# Nanobody mutants against an ECF sigma-E factor

The target is the ECF RNA polymerase sigma-E factor from Myxococcota.

Target sequence: MPAVRDDTDLQLIERWREGDRRAGNLLVDRYFAQLRAFFLTAVGDADREDLVQETFRRLVSAVPNFEGRSSFRTYLFKIARFTLLDFLRQRYRGKGEFDPMLHSVEDVDGVSPSHLVTAIERHQQLLGCVRKLPVETKQLLELYYWHDHTAAELAEGFGIPERTLRSRLVAARNRLHACMQDGAAPTNELDLALEGQLRQIGEFLRSGRVT

Starting nanobody, numbered sequentially along the chain: EVQLVESGGGLVQPGGSLRLSCAASGRISSGSAMAWYRQAPGKGRELVAGIGAFYRTNYADSVKGRFTISRDNAKNTLYLQMNSLRPEDTAVYYCAADKRPFFLYGPFDEEDLDYWGQGTLVTVSS

A model of the two together, with the target as the first chain:
């Protein structure tokens, strides 16, 4: 059998659903590092291992029903998003119910980032500010800038119009500017610089040094 | 780099029990495959038991119901509980692990396991 380095995710899923267990192992191996990086700024090392395991457990249960309406990557990270939200809800002790549009990971007791975040020697202030965003806003920003999701993919995964998603990205950056610069309104130059910093973090994460 | 060190082997009478341990000196992902293999004198190496993601296990037919594989991810340790031992269980037992961080499905082939211990001798004789 020839080596298949570039089988698409869809080809692997179809083979997996037909009983080819090797295809399932290959697909999971393809995304393991990216999935670990997704949880990096949200939870500590032990919890990160648990959330990766639970995400793949949910994926195994979901594969028979995958219809190909979105990319596999979008589907997998949707599972990861909800896995993190469930984890945070279980641990939230504040007033009322946990609301990912309002609460950050810092509002949940006993939740700290992976110690591997310190390996991102530059941008530590920015990383701290990202953790203070409402969780849904944090996830949106990270998927866009660090995990190469397009605005169209994210709009589908979050169930909102693309225009609304792009508006939320702008709002997320404005909140980061306020956190980093004591509330001052950003210039276009400062906003371009912030986007550059976000993309540099993404490049570092994709290098594999912290995953 | 991961190093695997087996312990717990020894001499035991038929019908007896032993528990093998395998300590790993480096990080092995909680979802990666680990396995016990054995090699009896004059025979090839054979799978005894494997354990993968979600604690899914696979056992050789010759040991089903008598042996139990388990792992403690916090201690980075693999175990083999061997009960109702028979003379044909006499072998050098090897611990092995996959470098891949997640492994859903067997068969735990020898070629897919990257790290191997030096082995521990189990002798079952009266």
């Amino acid at each position: 059998m020839p080596a298949v380095r570039d089988d698409t995710d869809l080809q692997l899923i179809e083979r997996w659903r037909e009983g080819d267990r090797r295809a399932g192992n290959l697909l999971v191996d393809r995304y393991f590092a990216q999935l670990r990086a997704f949880f990096l700024t949200a939870v500590g090392d032990a919890d990160r291992e648990d959330l990766v395991q639970e995400t793949f457990r949910r994926l195994v249960s979901a594969v028979p029903n995958f219809e190909g309406r979105s990319s596999f990557r979008t589907y997998l990270f949707k599972i990861a998003r909800f896995t993190l939200l469930d984890f945070l809800r279980q641990r939230y002790r504040g007033k009322g119910e946990f609301d990912p549009m309002l609460h950050s990971v810092e509002d949940v007791d006993g939740v700290s980032p992976s110690h591997l975040v310190t390996a991102i020697e530059r941008h530590q202030q920015l990383l701290g500010c990202v953790r203070k965003l409402p969780v849904e806003t944090k996830q949106l920003l990270e998927l866009y800038y660090w995990h190469d999701h397009t605005a169209a993919e994210l709009a589908e995964g979050f169930g909102i119009p693309e225009r609304t998603l792009r508006s939320r990205l702008v709002a997320a950056r404005n909140r980061l500017h306020a956190c980093m610069q004591d509330g001052a309104a950003p210039t276009n130059e400062l906003d371009l610089a912030l986007e550059g910093q976000l993309r540099q973090i993404g490049e570092f994460l994709r290098s594999g040094r912290v995953t | 780099e991961v190093q695997l060190v087996e312990s717990g082997g020894g001499l035991v009478q038929p019908g007896g029990s032993l528990r093998l341990s395998c300590a790993a000196s480096g990080r092995i992902s909680s979802g990666s495959a680990m396995a016990w293999y054995r090699q009896a004198p004059g025979k090839g190496r054979e799978l005894v038991a494997g354990i993968g993601a979600f604690y899914r296990t696979n056992y050789a037919d010759s040991v089903k119901g008598r042996f139990t594989i388990s792992r403690d991810n916090a201690k980075n340790t693999l175990y083999l509980q061997m009960n109702s031992l028979r003379p044909e269980d006499t072998a050098v037992y090897y611990c092995a692990a996959d470098k891949r961080p997640f492994f859903l499905y067997g068969p735990f082939d020898e070629e897919d396991l990257d790290y191997w211990g030096q082995g521990t001798l189990v002798t079952v004789s009266s």

All structures and binding outcomes here are computed predictions, and none has been measured.

## The CDR3 flank and target Arg22

Problem: The first mutant has glutamate in place of binder Asp112, which has no stable contact with the target. Would the binder be predicted to hold on more firmly?

Solution: Yes, more firmly in the model. Glu112 only grazes target Arg22, but binder Phe108 now rests against target Arg21 and Arg22, and binder Tyr105 against target Asn25. The longer acidic side chain may help settle the loop beside these arginines. This mutant becomes the parent sequence, the best design so far, on which further mutations are made and judged.

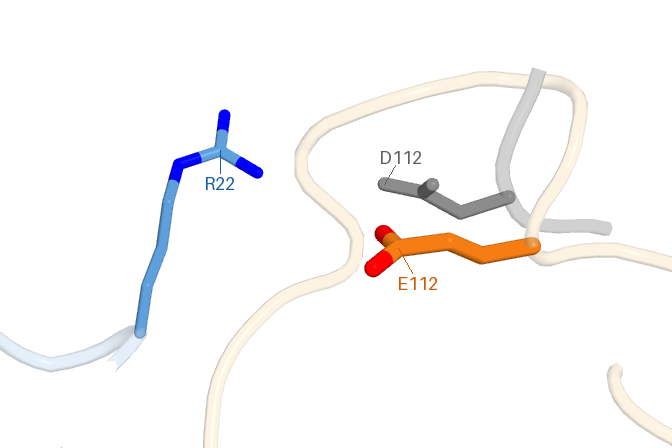
Glutamate (orange) in place of binder Asp112 (gray), with target Arg22 (blue). The close-ups each come from a single predicted structure, whose polar contacts are dashed; the description keeps to bonds found in a majority of the models.

Problem: Binder Phe108 lies against target Arg21 and Arg22. Does tryptophan in place of Phe108 strengthen predicted binding?

Solution: No, predicted binding gets weaker. Trp108 finds no lasting contact, and the salt bridge from binder Asp109 to target Arg22 is lost. The larger double ring probably fits poorly beside the arginines.

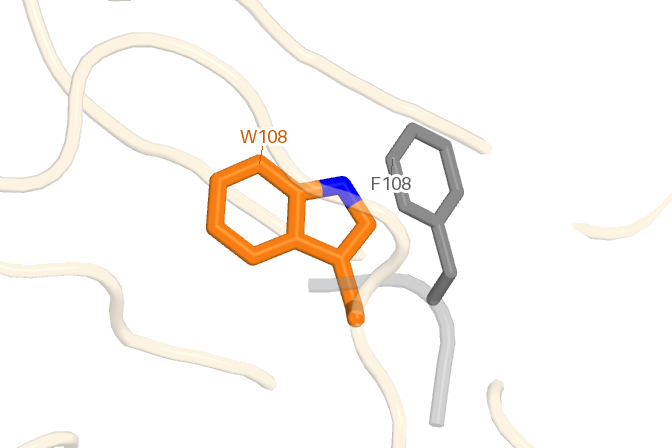
Tryptophan in place of binder Phe108, with the old binder laid onto the new pose.

Problem: Make a call on serine in place of Phe108, the same binder ring beside target Arg21 and Arg22: keep, cut or indifferent?

Solution: Cut; predicted binding worsens sharply. The binder can no longer be placed on the target with confidence. Serine is presumably too small to supply the flat surface that a ring offers to arginine side chains.

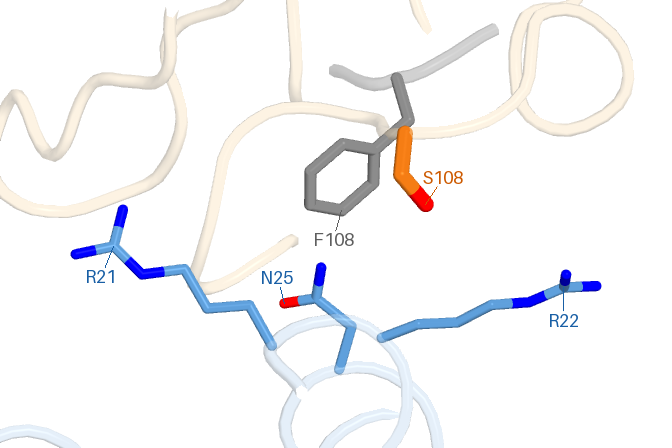
Serine in place of binder Phe108, with target Arg21, Arg22 and Asn25.

## CDR3 along the target helices

Problem: Binder Tyr105 nestles against target Trp16, Arg21 and Asn25, with a hydrogen bond to Trp16 and a backbone hydrogen bond to Asn25. What would you expect glutamine in place of Tyr105 to do to binding, if anything?

Solution: Probably weaken it greatly, according to the prediction. No reliable bound arrangement emerges. Glutamine can form hydrogen bonds, but this site seems to need the broad ring as well.

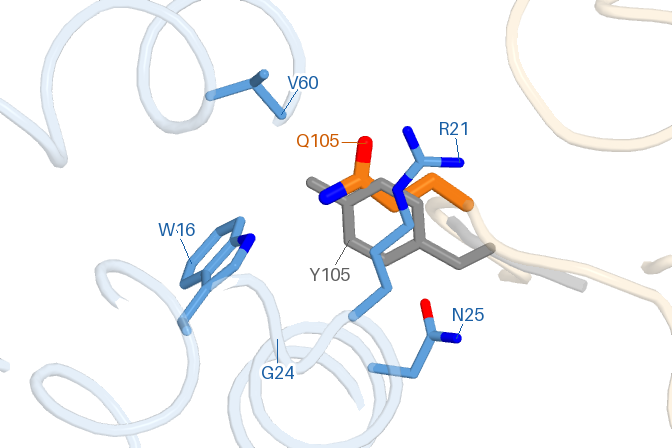
Glutamine in place of binder Tyr105, with target Trp16, Arg21 and Asn25 among the residues shown.

Problem: Explain briefly how phenylalanine in place of binder Tyr105, the hydrogen-bond partner of target Trp16, changes predicted binding.

Solution: It severely erodes predicted binding, and the binder's position becomes uncertain. Phenylalanine keeps the ring and lacks only the hydroxyl, which suggests that the hydrogen bond to Trp16 matters a great deal.

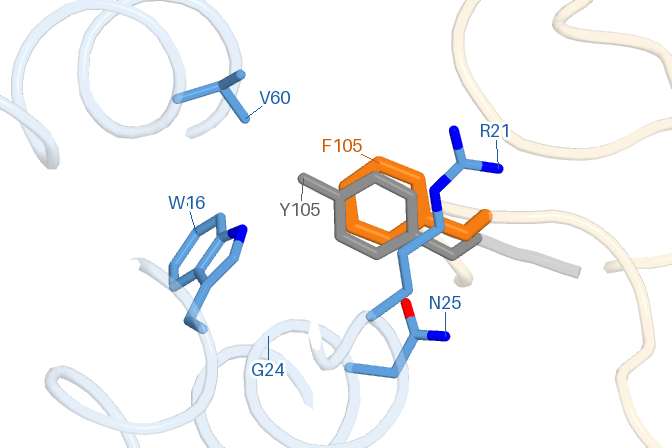
Phenylalanine in place of binder Tyr105, with target residues including Trp16, Arg21 and Asn25.

Problem: Binder Asp109 forms a salt bridge with target Arg22. Any predicted binding penalty from tyrosine in place of Asp109?

Solution: Yes, a penalty is predicted. Tyr109 has no persistent partner, and binder Phe108 loses contact with target Arg21 and Arg22. Elsewhere, binder Arg27 gains a salt bridge to target Glu49 but also nears the like charge of target Arg36. The negative charge at position 109 likely helps tether its stretch of CDR3.

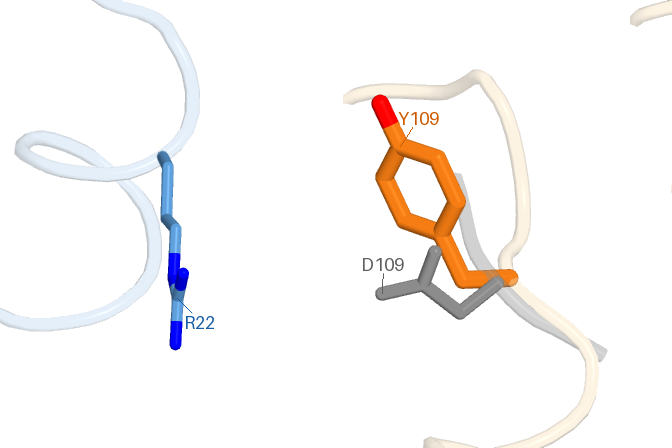
Tyrosine in place of binder Asp109, with target Arg22.

Problem: Binder Pro101 leans on target Phe32. With serine in place of Pro101, would the modelled binder hold on more firmly?

Solution: No, less firmly in the model. Ser101 still meets Phe32, so the contacts do not explain the decline.

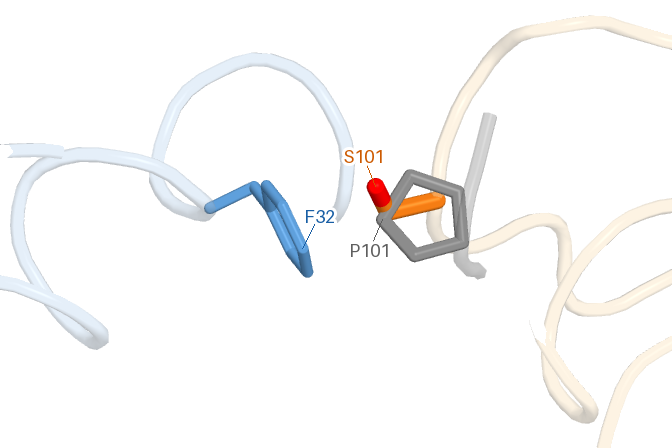
Serine in place of binder Pro101, with target Phe32.

Problem: Does threonine in place of binder Tyr105, which sits against target Trp16, Arg21 and Asn25, strengthen the predicted hold?

Solution: No, predicted binding gets far weaker, with no trustworthy structure for the complex. Threonine has a hydroxyl but little reach. Together with the glutamine and phenylalanine mutants, this suggests that the site needs both the ring and the hydroxyl at its tip.

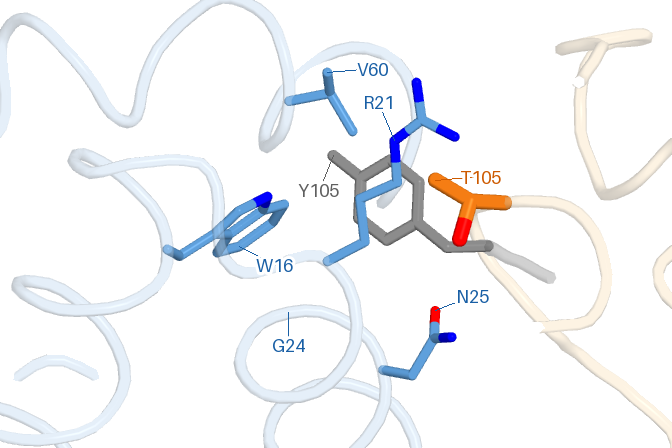
Threonine in place of binder Tyr105, with target residues including Trp16, Arg21 and Asn25.

Problem: Binder Phe103 rests on target Asn25. What is your call on arginine in place of Phe103: keep, cut or indifferent?

Solution: Keep; predicted binding improves, and Arg103 joins the parent sequence. It only brushes Asn25, so direct contacts hardly account for the gain. A flexible, positive side chain may suit this polar patch, near acidic target Asp29, better than a hydrophobic ring does.

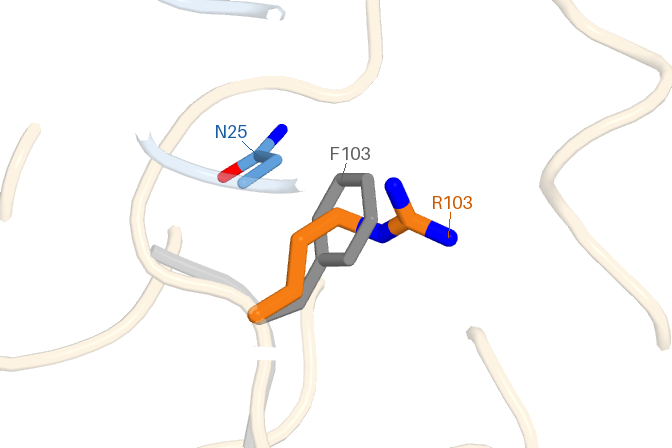
Arginine in place of binder Phe103, with target Asn25.

## CDR2 near target Arg21 and Val60

Problem: Binder Arg56 makes a glancing contact with target Val60. What effect on binding, if any, would you expect from asparagine in place of Arg56?

Solution: The model suggests stronger binding, and Asn56 is carried into the parent sequence. It lightly touches target Arg21, while binder Thr57 gains a backbone hydrogen bond to that residue and binder Arg103 settles against target Asn25. Removing a long, positive side chain plausibly lets CDR2 approach the similarly charged Arg21.

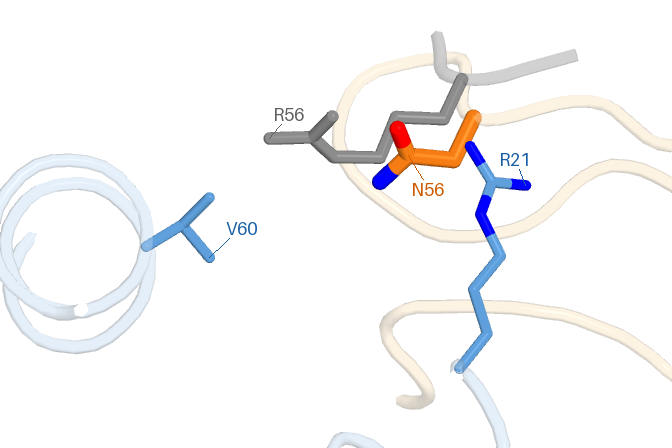
Asparagine in place of binder Arg56, with target Arg21 and Val60.

## CDR3 between target Phe32 and Arg22

Problem: Binder Phe102 sits among target Val28, Phe32, Gln53 and Phe56. How does isoleucine in place of Phe102 change predicted binding?

Solution: It leaves predicted binding about as is, and the parent sequence keeps Phe102. Ile102 retains these contacts except Val28, while binder Arg103 loses its contact with target Asn25 and the salt bridge it makes to target Asp29 in the parent sequence. Another bulky hydrophobic side chain apparently fills this largely nonpolar patch adequately.

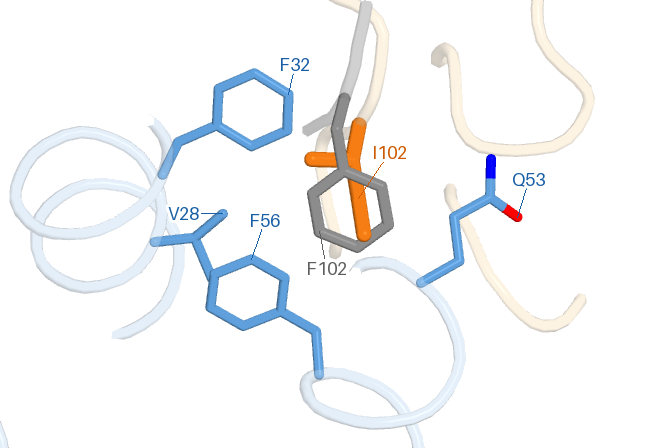
Isoleucine in place of binder Phe102, with target Val28, Phe32, Gln53 and Phe56.

Problem: Binder Arg103 lies along target Asn25 and pairs with target Asp29. Is there a predicted penalty for tyrosine in place of Arg103?

Solution: Yes, the predicted penalty is large. Tyr103 still meets Asn25 but cannot form the salt bridge. Binder Arg100 also loses its salt bridge to Asp29, and binder Thr57 and Phe108 lose their contacts with target Arg21. This wider disturbance probably matters, since the isoleucine mutant gives up the Arg103 bridge at no clear cost.

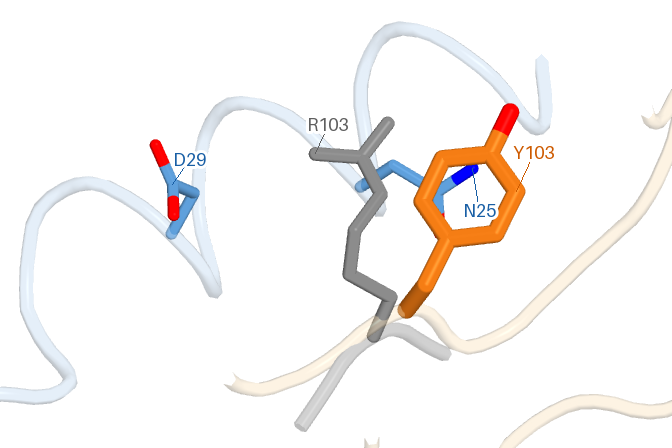
Tyrosine in place of binder Arg103, with target Asn25 and Asp29.

Problem: Binder Gly106 has no regular contact with the target. Would alanine in place of Gly106 give a firmer predicted hold?

Solution: No, the predicted hold is about as firm as before, and Gly106 stays. Ala106 has no regular contact either, and the loop seems to have room for the added methyl group.

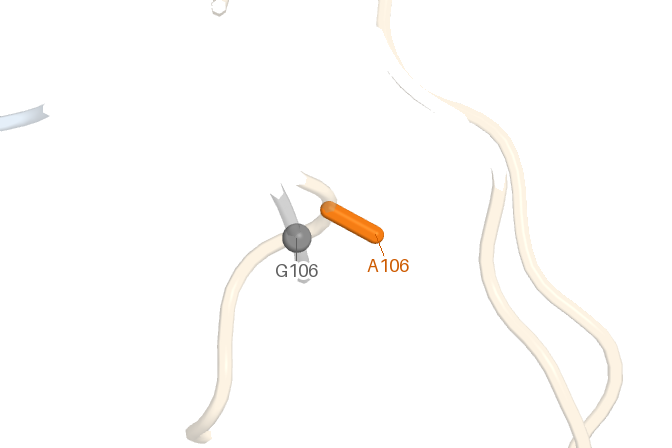
Alanine in place of binder Gly106, with no target residue close enough to show.

Problem: Does glutamate in place of binder Asp109, the salt-bridge partner of target Arg22, strengthen computed binding?

Solution: No, computed binding stays roughly where it is, and the parent sequence is unchanged. Glu109 forms the same salt bridge. Set beside the tyrosine mutant at this position, the result suggests that charge matters more than exact length.

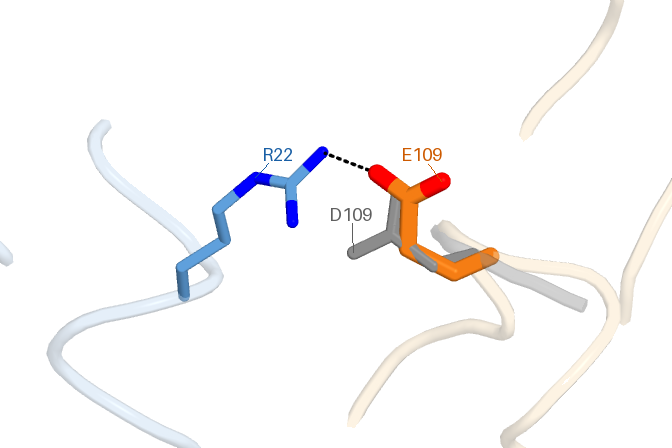
Glutamate in place of binder Asp109, with target Arg22.

Problem: Binder Phe108 contacts target Arg21 and Arg22. Consider tyrosine in place of Phe108: keep, cut or indifferent?

Solution: Indifferent; predicted binding is essentially flat, so Phe108 remains. Tyr108 lies against Arg22 but no longer Arg21, and binder Arg103 loses its bridge to target Asp29. Given the tryptophan and serine mutants, a single six-membered ring looks like the best fit here.

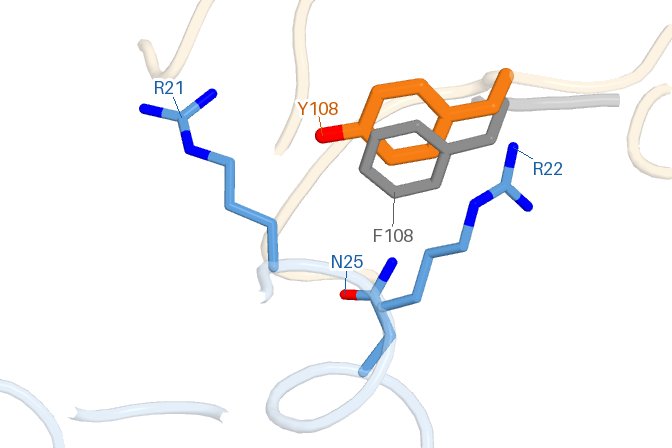
Tyrosine in place of binder Phe108, with target Arg21, Arg22 and Asn25.

Problem: Binder Pro101 still leans on target Phe32, but the parent sequence now carries Arg103 and Asn56. What would you expect serine in place of Pro101 to do in this setting?

Solution: Probably nothing; predicted binding is about the same, and Pro101 is retained. Ser101 only skims target Phe32, Arg36, Glu49 and Gln53. Binder Arg103 loses its contacts with target Asn25 and Asp29, and binder Leu104 its backbone hydrogen bond to Asn25. These changes do not explain why serine is now tolerated, but the contrast suggests that a mutation's cost can depend on the rest of the sequence.

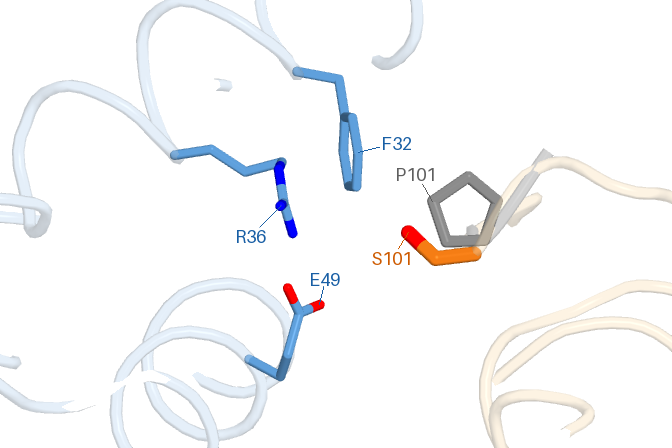
Serine in place of binder Pro101, with target Phe32, Arg36 and Glu49.

## CDR2 against target Phe56

Problem: Binder Phe54 presses against target Gln53, Phe56 and Arg57. Any predicted penalty from tryptophan in place of Phe54?

Solution: Yes, the model shows a penalty. Trp54 meets the same residues, but binder Leu104 loses its backbone hydrogen bond to target Asn25. The larger ring may shift how the binder sits, although the preceding mutant loses that bond without a clear penalty.

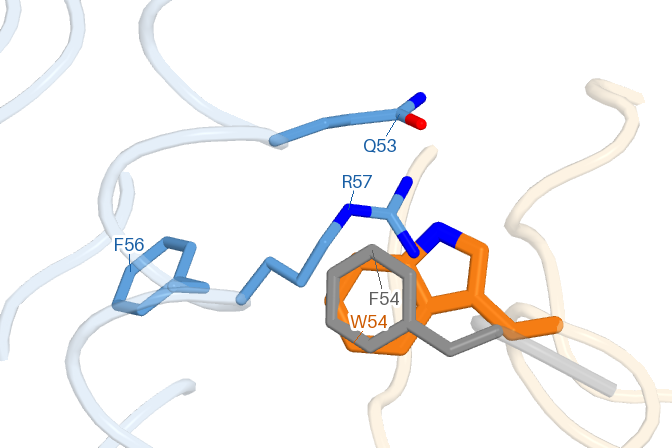
Tryptophan in place of binder Phe54, with target Gln53, Phe56 and Arg57.

## The whole interface

The best design in the series has glutamate in place of Asp112, arginine in place of Phe103 and asparagine in place of Arg56. Its predicted binding ranks far above that of the starting nanobody, and its interface is modelled with moderate confidence.

Final sequence: EVQLVESGGGLVQPGGSLRLSCAASGRISSGSAMAWYRQAPGKGRELVAGIGAFYNTNYADSVKGRFTISRDNAKNTLYLQMNSLRPEDTAVYYCAADKRPFRLYGPFDEEELDYWGQGTLVTVSS

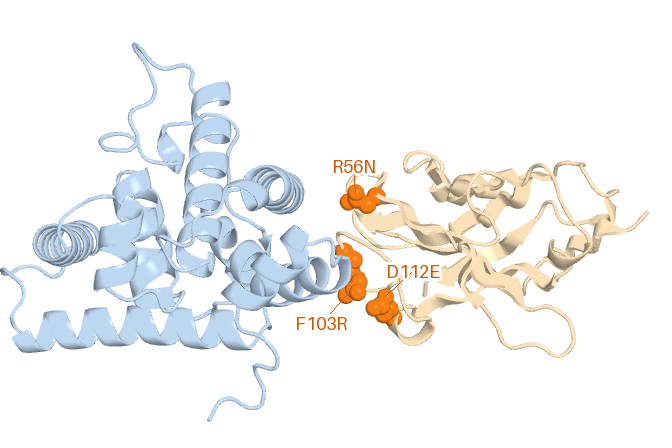
The final complex, with the target in pale blue, the binder in pale orange and the side chains that differ from the start as orange spheres.

The predictions favor a binder that meets this helical surface mainly through CDR3. Tyr105 appears to need both ring and hydroxyl beside target Trp16. Position 108 suits phenylalanine or tyrosine, and position 109 either acidic residue, both facing target Arg22. Around target Phe56, the models accept phenylalanine or isoleucine at binder position 102 and prefer phenylalanine to tryptophan at 54. Proline is the safer choice at 101. Binder Leu104 contacts target Trp16, Val28 and Val60, though no mutant tests it.

At the polar edges, the predictions favor arginine at binder position 103 near target Asp29, asparagine at 56 near target Arg21, and glutamate at 112 near target Arg22. They argue against replacing Tyr105, making position 108 much larger or smaller, removing the charge at 109, or putting an aromatic ring at 103.